Researcher: The site poses a mixed chemical problem. Greasy side chains lie exposed on loops, with acidic and basic residues close by. A binder has to cover the first without leaving the second's charges and backbone groups unsatisfied. The target is a GP-PDE domain-containing protein from Spirochaetaceae, and the binder is an 80-residue minibinder. Structures and binding outcomes alike are computed here, the outcomes being judged from the modelled interfaces; nothing is measured.

Target sequence: MELFAHRGASAYAPENTLPAFRKALELGARGIELDVQLTSDGVPVVFHDFFLDKKTNSSGLVRKLSWKEISALDAGSWFSNEYKGTRIPTLEEVLEIVPRDVCLNIEIKALSLFKEPIARKVCDIMAADAERDYMISSFNHQSLKEVQELDNNVRIGILTSSHMLNVVDYVESSGLKPYSLNPEASYLTNEYVADAHRKGWKVLSYVVNSPEMAEIVAQTGIDGIFSDYPDLEIPASV

Starting binder: MRFFDDDDDDGSDRQALIEQLQAALRLAEREERNRENGLPPFSGDDEAELAGLMSDPFIRDIYDQAASAASFREFVDELL

The two are predicted to dock like this:
């Protein structure tokens, strides 16, 4: 069972920042997940919330600020004073510090309510780093269709937050050809994993932050988890 | 700026969502004005209305991410 550091080592450092990614690597992470959005001037930045309010010294929408404005923000003080002055990184800045053989799971944060070229921007950056181990995931399945149309060799992960009845039928009718299904752990079942595996799809589940939950989900035979704790104790025998 | 311009002719669903967000915004703005004036933030009717709006996971998520009515208004205005 693989582990992806959810937004980096987000239990130990401010999420989606270079310190959190460095800490994940120090803890031996072989996979790192991060969230990507666009600035007003089209720069892919690493940040989970659509609003700056709770995790920076600013307020309002990420998409309304330029990279210059975003790059000046403190994204660390909300976590602890030790991280005061930690910045929001660009996707390209993360690529500079993460080794190419550490799998990057890049989540596209996009609302269909706004038309943004985020799939194109991410794909262009990742194509320039062609030997990197990565995949692209999203809750916005329209963004995944765009990724697939731009490059059908890119591994995609279908994120869901509901207990999906007939997930195989959904995926097959959608025209998506996923590498993985990425369900919320609380809705995971043995049947779900068995159905996915019969189609040759991996199952990667989020978020698993306790050894007890890791044991429960491991019994389903899933392929990996997302955790805020890169050092989470994982069951040895599944 | 308008985001309802391409392959979308189901404008009633989008309009209904915008109206729900506008209702949540009015409640957020009322709460802040009441706090500034030393008044209780909500009446019982306001609390019931907000609870109904927050039953929608999308509205709840957006509302919870915004730390102020001004930030939430920015999101609603971007949809219009």
């Amino acid at each position: 069972m693989e582990l992806f550091a959810h937004r980096g080592a987000s239990a130990y450092a401010p999420e989606n920042t270079l310190p959190a990614f460095r800490k994940a690597l120090e803890l031996g992470a072989r996979g790192i997940e991060l969230d990507v959005q666009l600035t007003s001037d089209g720069v892919p930045v690493v940040f989970h919330d659509f609003f700056l309010d709770k995790k920076t010294n600013s307020s309002g929408l990420v998409r309304k600020l330029s990279w210059k404005e975003i790059s000046a923000l403190d994204a660390g003080s909300w976590f602890s004073n030790e991280y005061k002055g930690t910045r929001i990184p660009t996707l390209e800045e993360v690529l500079e510090i993460v080794p190419r053989d550490v799998c990057l799971n890049i989540e596209i944060k996009a609302l269909s309510l706004f038309k943004e070229p985020i799939a194109r921007k991410v794909c262009d950056i990742m194509a320039a780093d062609a030997e990197r181990d990565y995949m692209i995931s999203s809750f916005n399945h329209q963004s995944l269709k765009e990724v697939q149309e731009l490059d059908n060799n890119v591994r995609i992960g279908i994120l869901t937050s509901s207990h999906m009845l007939n997930v195989v039928d959904y995926v097959e009718s959608s025209g998506l050809k996923p590498y993985s299904l990425n369900p919320e752990a609380s809705y995971l079942t043995n049947e779900y994993v068995a159905d996915a595996h019969r189609k040759g799809w991996k199952v990667l589940s989020y978020v698993v932050n306790s050894p007890e939950m890791a044991e429960i989900v491991a019994q389903t035979g899933i392929d990996g988890i997302f955790s805020d704790y890169p050092d989470l104790e994982i069951p040895a025998s599944v | 700026m308008r985001f309802f311009d391409d392959d979308d002719d189901d404008g009633s669903d989008r309009q209904a969502l915008i109206e729900q967000l506008q209702a949540a915004l009015r409640l957020a703005e009322r709460e802040e004005r009441n706090r500034e004036n030393g008044l209780p933030p909500f009446s019982g009717d306001d609390e019931a209305e907000l609870a109904g709006l927050m039953s929608d996971p999308f509205i709840r998520d957006i509302y919870d991410q915004a730390a102020s009515a001004a930030s939430f208004r920015e999101f609603v205005d971007e949809l219009l």

Which residues matter at the outset?

Modeller: On the target, F50, F51, L61, L111, L113 and F114 form the greasy part, all on loops. D49 and D53 supply negative charge nearby, and K54, R63 and K64 positive charge. On the binder, helix 4 does much of the work: F75 lies against F51, L61, L111 and F114, L79 covers L113 and F114, and E78 forms salt bridges with R63 and K64. Q65, at the end of helix 3, reaches F51 and the loop backbone. Each substitution is tried on the best design so far, the incumbent.

Researcher: The first round is A67G, in the binder loop between helices 3 and 4. True or false: with A67G, the binder is no longer expected to bind as well as the incumbent?

Modeller: False; it is predicted to bind better, so G67 is carried forward. A67 rests its small side chain on the target's D53 and hydrogen-bonds to it through its own backbone. G67 gives up the side-chain contact but keeps that backbone bond. A likely reason is that the backbone bond matters more here than the methyl group, which has little to offer a charged aspartate.

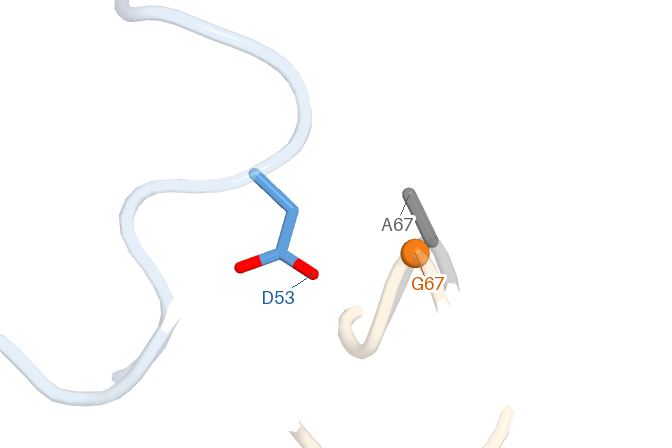
Close-up of A67G beside target residue D53, with the old side chain in gray, the new one in orange and the target in blue. Throughout, dashed lines are the polar contacts of just the one model drawn; the description keeps to bonds found in a majority of the models.

Researcher: Next is F3Y, in the loop at the binder's N-terminus. What consequence does it have for predicted binding?

Modeller: None to speak of; predicted binding is about the same, and the incumbent keeps F3. Neither F3 nor Y3 holds a steady contact with the target. The binder's R14 does lose a hydrogen bond to the backbone of L113, yet the prediction hardly moves. The added hydroxyl probably matters little because the ring isn't firmly engaged in either version.

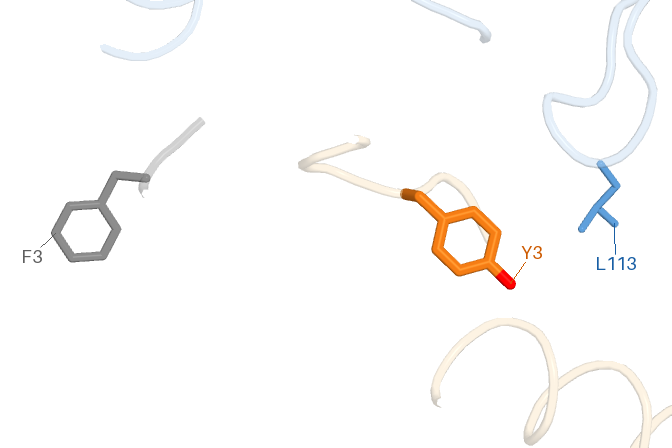
Close-up of F3Y near target residue L113, with the old binder laid onto the new pose.

Researcher: Now three together, D64E/F75W/E78F. D64 is on helix 3; F75 and E78 are on helix 4. How is this variant predicted to bind compared with the incumbent?

Modeller: Far more weakly, so all three are dropped. In the incumbent, D64 hydrogen-bonds to K54 through its backbone, F75 sits among F51, L61, L111 and F114, and E78 pairs with R63 and K64 while touching F114. The variant can't be placed on the target with confidence, so no replacement contacts can be read. E78F removes the negative charge that faces two basic residues, which plausibly hurts, but the round can't divide the blame.

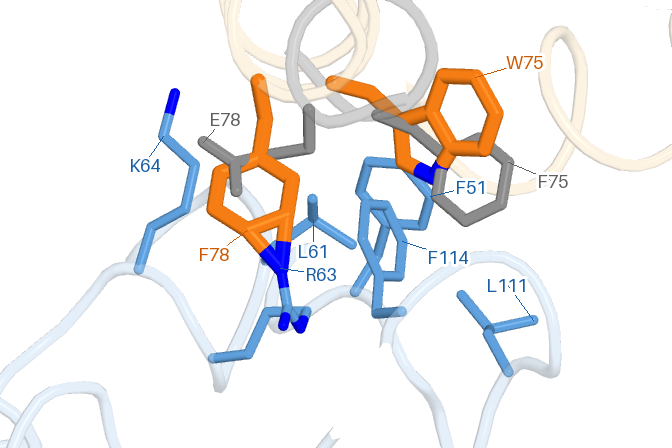
Close-up of F75W and E78F, with target residues F51, L61, R63, K64, L111 and F114.

Researcher: The next round is Q65V/G67M/L79V, touching the end of helix 3, the loop after it and helix 4. True or false: this binder is no longer predicted to bind as well as the incumbent?

Modeller: True; it is predicted to bind far less well, and the incumbent stands. Q65 packs against D49 and F51 while its side chain hydrogen-bonds to the backbone of F50. G67 keeps its backbone bond to D53, and L79 covers L113 and F114. None of these contacts can be traced in the variant, whose pose is uncertain. Valine can't make glutamine's side-chain hydrogen bond, a probable cost, though the other two changes may share in the loss.

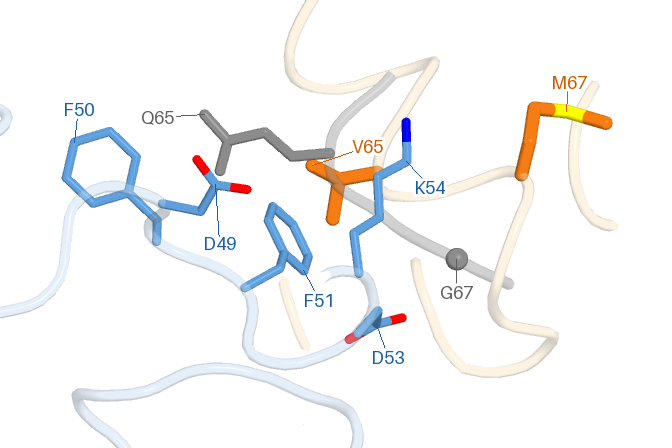
Close-up of Q65V and G67M, the variant laid onto the earlier design's pose, with target residues D49, F50, F51, D53 and K54.

Researcher: What about F4M/S68Y/E78I? F4 is in the N-terminal loop, S68 in the loop before helix 4 and E78 on helix 4. What consequence is predicted for binding?

Modeller: Binding becomes much weaker in the prediction, and none of the three is kept. F4 has no steady contact with the target and S68 only grazes D53, whereas E78 holds salt bridges with R63 and K64 and packs on K64 and F114. The model finds no dependable placement for the variant. Isoleucine carries no charge to answer the two basic residues, so E78I is a reasonable suspect, but not an isolated one.

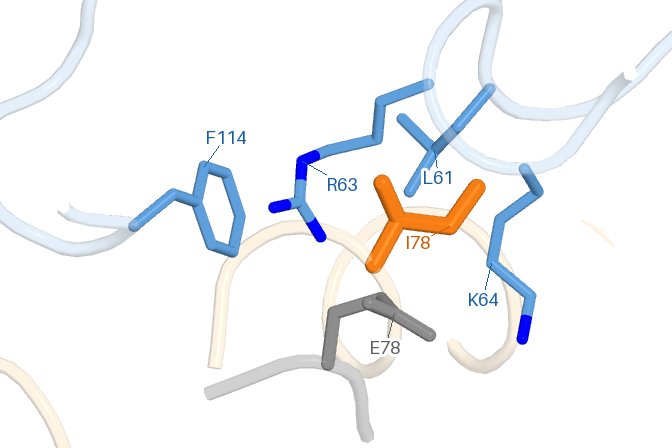
Close-up of E78I, the variant laid onto the earlier design's pose, with target residues L61, R63, K64 and F114.

Researcher: Then take that position alone: E78M, on helix 4. How is it predicted to bind compared with the incumbent?

Modeller: More weakly, though it keeps a readable pose, and E78 stays. M78 still lies against R63, K64 and F114, but the salt bridges are gone. The binder's E74 picks up one with K64 and loses its packing on L61, while R14 loses its hydrogen bond to the backbone of L113. As a single substitution this is informative: methionine can supply contact but not charge, which probably explains the loss.

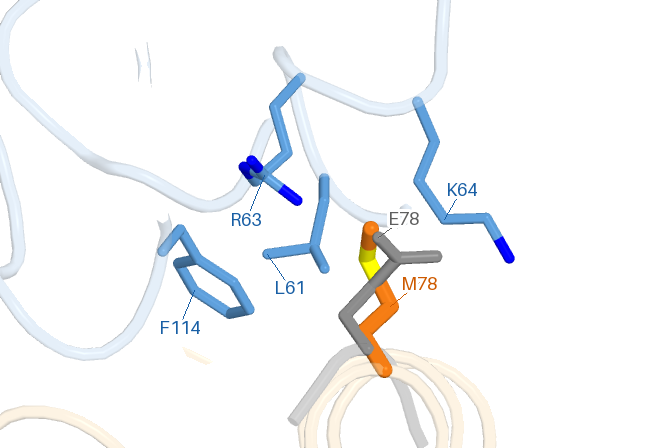
Close-up of E78M, with target residues L61, R63, K64 and F114.

Researcher: Next, F3Y/S68K/F72L: the N-terminal loop again, the loop before helix 4, and helix 4 itself. True or false: the binder is no longer expected to bind as well as the incumbent?

Modeller: False; it is predicted to bind better, and all three substitutions are carried forward. Y3 still has no steady contact, and L72 skims F51 much as F72 did. The visible change is at 68, where serine merely grazes D53. K68 hydrogen-bonds to D53 through its backbone and packs on S59. Since F3Y alone made little difference, the gain may come from S68K, F72L or both; lysine's longer side chain offers more surface to S59.

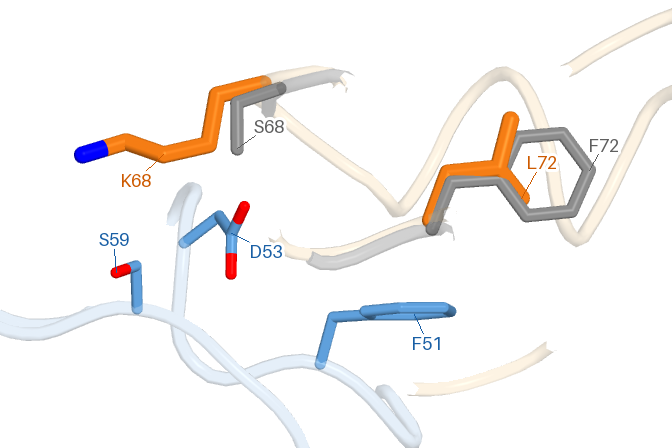
Close-up of S68K and F72L, with target residues F51, D53 and S59.

Researcher: The incumbent now has Y3, G67, K68 and L72. On to D46E, on helix 2. What consequence is predicted for binding?

Modeller: Essentially none, so D46 remains. Neither D46 nor E46 has a steady contact with the target. The swap keeps the negative charge and only lengthens the side chain, which fits a neutral result away from the interface.

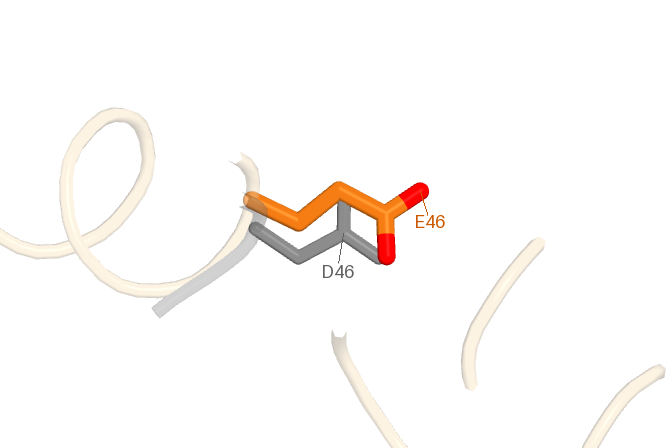
Close-up of D46E, with no target residue close enough to be drawn.

Researcher: Now I62K/L72A/E74K, one on helix 3 and two on helix 4. How does this variant bind, by prediction, compared with the incumbent?

Modeller: Far more weakly; I62, L72 and E74 all stay. I62 packs on F51, which L72 also brushes. E74 hydrogen-bonds to the backbone of L61 through its side chain and lies against L61 and K64. The variant's modelled pose is too uncertain to show what takes their place. E74K would bring a positive charge towards K64, a plausible source of repulsion, though its share can't be separated from the others'.

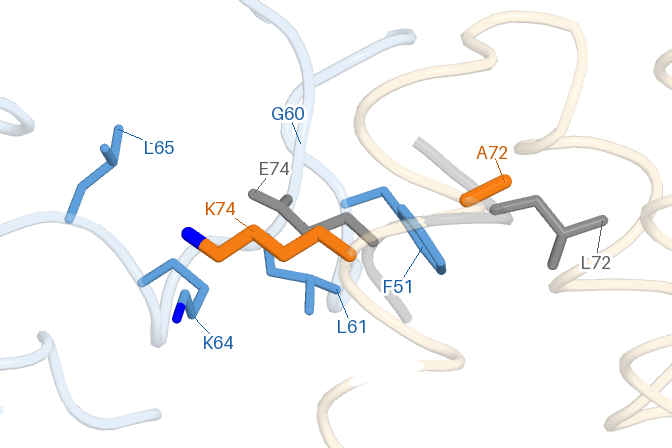
Close-up of L72A and E74K, the variant laid onto the earlier design's pose, with target residues F51, G60, L61, K64 and L65.

Researcher: The next set is K68Y/F75Y/L79I: the loop position just gained, plus two on helix 4. True or false: the binder is no longer predicted to bind as well as the incumbent?

Modeller: True; the predicted loss is large, and the set is rejected. Here the pose is readable. Y68 keeps the backbone bond to D53 and packs on D53 and S59, and Y75 touches the same four residues as F75. I79 keeps F114 but loses L113. Nearby, E74 loses its hydrogen bond to L61, and E78 loses its salt bridge and packing with K64. Losing that charge pairing probably contributes, but which substitution causes it remains open.

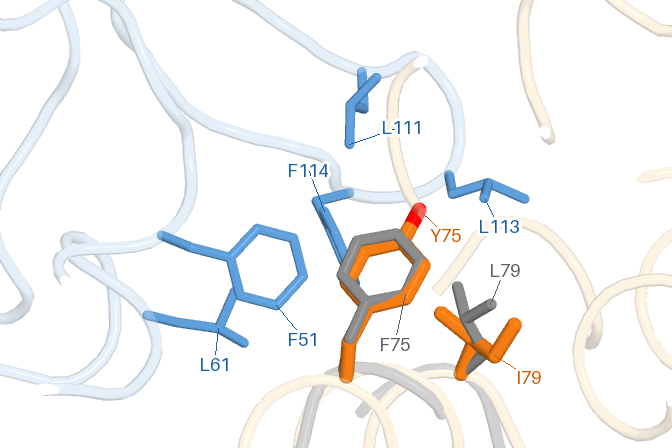
Close-up of F75Y and L79I, with target residues F51, L61, L111, L113 and F114.

Researcher: What about I62D/S71G/L79F? I62 is on helix 3, S71 and L79 on helix 4. What consequence is predicted for binding?

Modeller: Binding becomes much weaker in the prediction, and the incumbent is unchanged. I62 packs on F51. S71 also packs there, and its side chain hydrogen-bonds to D53 and to the backbone of G60. L79 covers L113 and F114. No trustworthy arrangement emerges for the variant. Glycine has no side chain with which to make S71's bonds, a likely cost, but I62D and L79F are confounded with it.

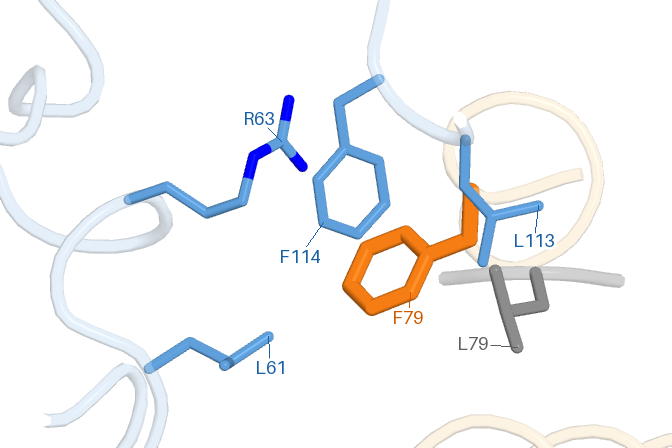
Close-up of L79F, with target residues L61, R63, L113 and F114.

Researcher: Next, G67K/K68V/F75T: two neighbours in the loop and one on helix 4. How is the variant predicted to bind compared with the incumbent?

Modeller: Far more weakly, so G67, K68 and F75 stay. The first two each hydrogen-bond to D53 through their backbones, K68 also packs on S59, and F75 spans F51, L61, L111 and F114. The variant gives no reliable view of the new side chains. Threonine is smaller and more polar than phenylalanine, so it probably covers that greasy group poorly, although the loop changes may matter too.

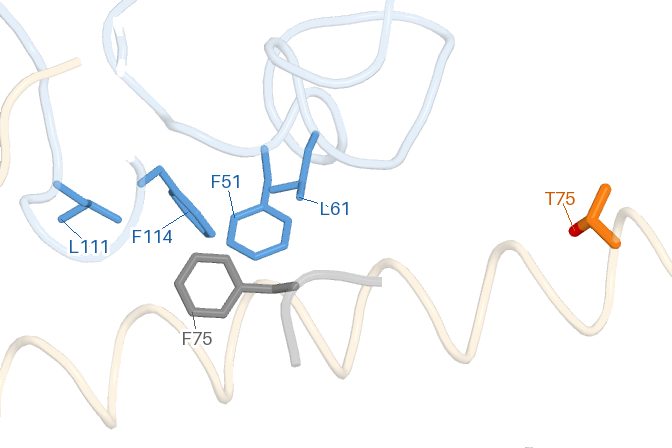
Close-up of F75T, the variant laid onto the earlier design's pose, with target residues F51, L61, L111 and F114.

Researcher: Now Q65E/G67S/E78M, at the end of helix 3, in the loop and on helix 4. True or false: it is no longer expected to bind as well as the incumbent?

Modeller: True; it is predicted to bind far less well, and nothing is carried forward. E65 keeps its packing on F51 and its hydrogen bond to the backbone of F50, but brings a negative charge close to D49. S67 loses the backbone bond to D53 and packs on K54 instead. M78 still touches R63, K64 and F114 without the salt bridges. The unfavorable charge changes at 65 and 78 offer a likely reason. E78M alone costs less than this, so the other two probably add to the loss.

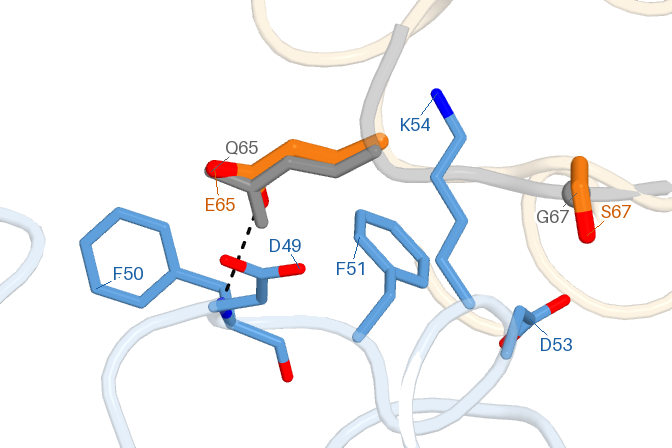
Close-up of Q65E and G67S, with target residues D49, F50, F51, D53 and K54.

Researcher: The next round is M1S/D45E/D61M: the N-terminus, helix 2 and helix 3. What consequence is predicted for binding?

Modeller: Binding becomes stronger in the prediction, and all three join the incumbent. S1 and E45 have no steady target contact, like the residues they replace. D61 has none either, but M61 packs on F50. A greasy side chain suits an aromatic neighbour better than a charged one does, so D61M is the likeliest contributor, though it isn't tested alone.

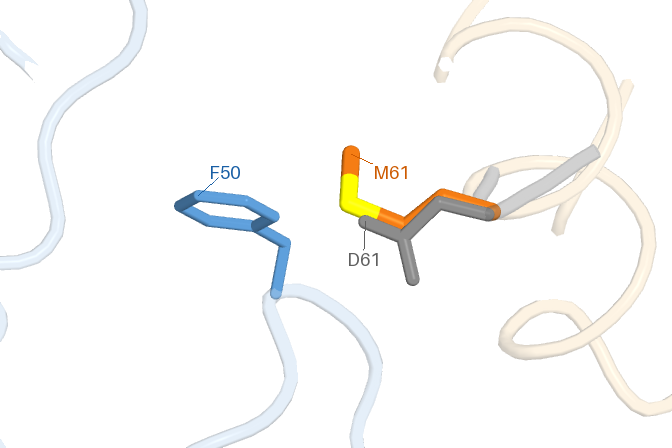
Close-up of D61M beside target residue F50.

Researcher: And E32D/M54H/D56Y, on helix 1, helix 2 and the loop before helix 3? How is this variant predicted to bind compared with the incumbent?

Modeller: Far more weakly, and the incumbent is kept. None of the three original residues has a steady contact with the target, and the variant's predicted placement is unreliable. The contacts therefore don't explain the loss, and the round doesn't show which substitution is responsible.

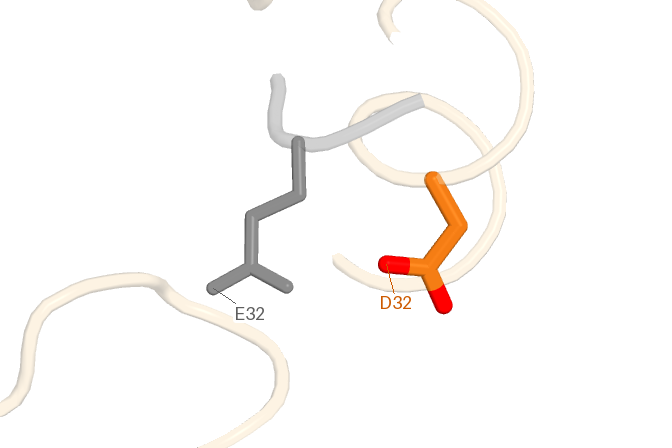
Close-up of E32D, the variant laid onto the earlier design's pose, with no target residue close enough to be drawn.

Researcher: Which design is the overall best, then?

Modeller: The one carrying M1S/F3Y/D45E/D61M/A67G/S68K/F72L. It is predicted to bind far better than the starting design, with a confidently modelled interface.

Final binder: SRYFDDDDDDGSDRQALIEQLQAALRLAEREERNRENGLPPFSGEDEAELAGLMSDPFIRMIYDQAGKAASLREFVDELL

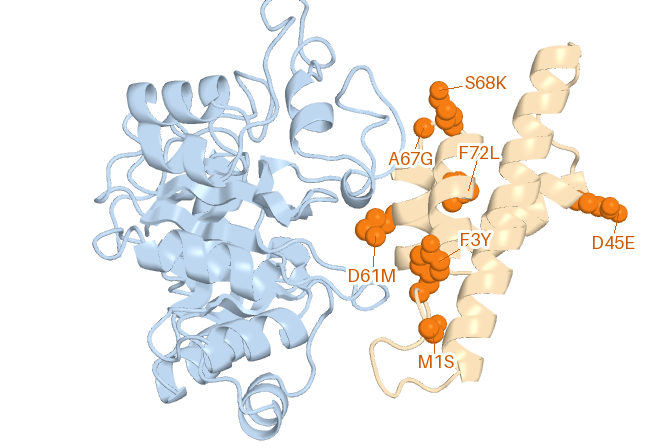
The whole final complex, with the target in pale blue, the binder in pale orange and the side chains that differ from the start as orange spheres.

Researcher: What does this target want from a binder?

Modeller: The predictions favor a greasy core edged with well-placed polar groups. F75 and L79 carry much of that core, over F51, L61, L111, L113 and F114. Tryptophan, tyrosine and threonine at 75, and valine, isoleucine and phenylalanine at 79, all appear in losing sets, so keeping phenylalanine and leucine is the safer choice, though none of those swaps is tested alone. I62 suits F51, and M61 appears to suit F50.

Position 78 wants a negative charge facing R63 and K64. This is the firmest lesson, because methionine loses there even by itself. E74 and Q65 look worth keeping for their side-chain bonds to the loop backbone, at L61 and F50, and S71 for its bonds to D53 and G60. At 67, glycine is favored on its own evidence, while the larger side chains tried there all sit in losing sets. Lysine at 68 belongs to a winning set, but its own share is unproven.

What to avoid, as far as the predictions go, is removing the charge at 78, bringing negative charge towards D49 or positive charge towards K64, and trading the greasy contacts for polar ones. Distance from the target is no guarantee of safety either: D46E is neutral, yet the set at 32, 54 and 56 is predicted to be very costly without touching the target at all.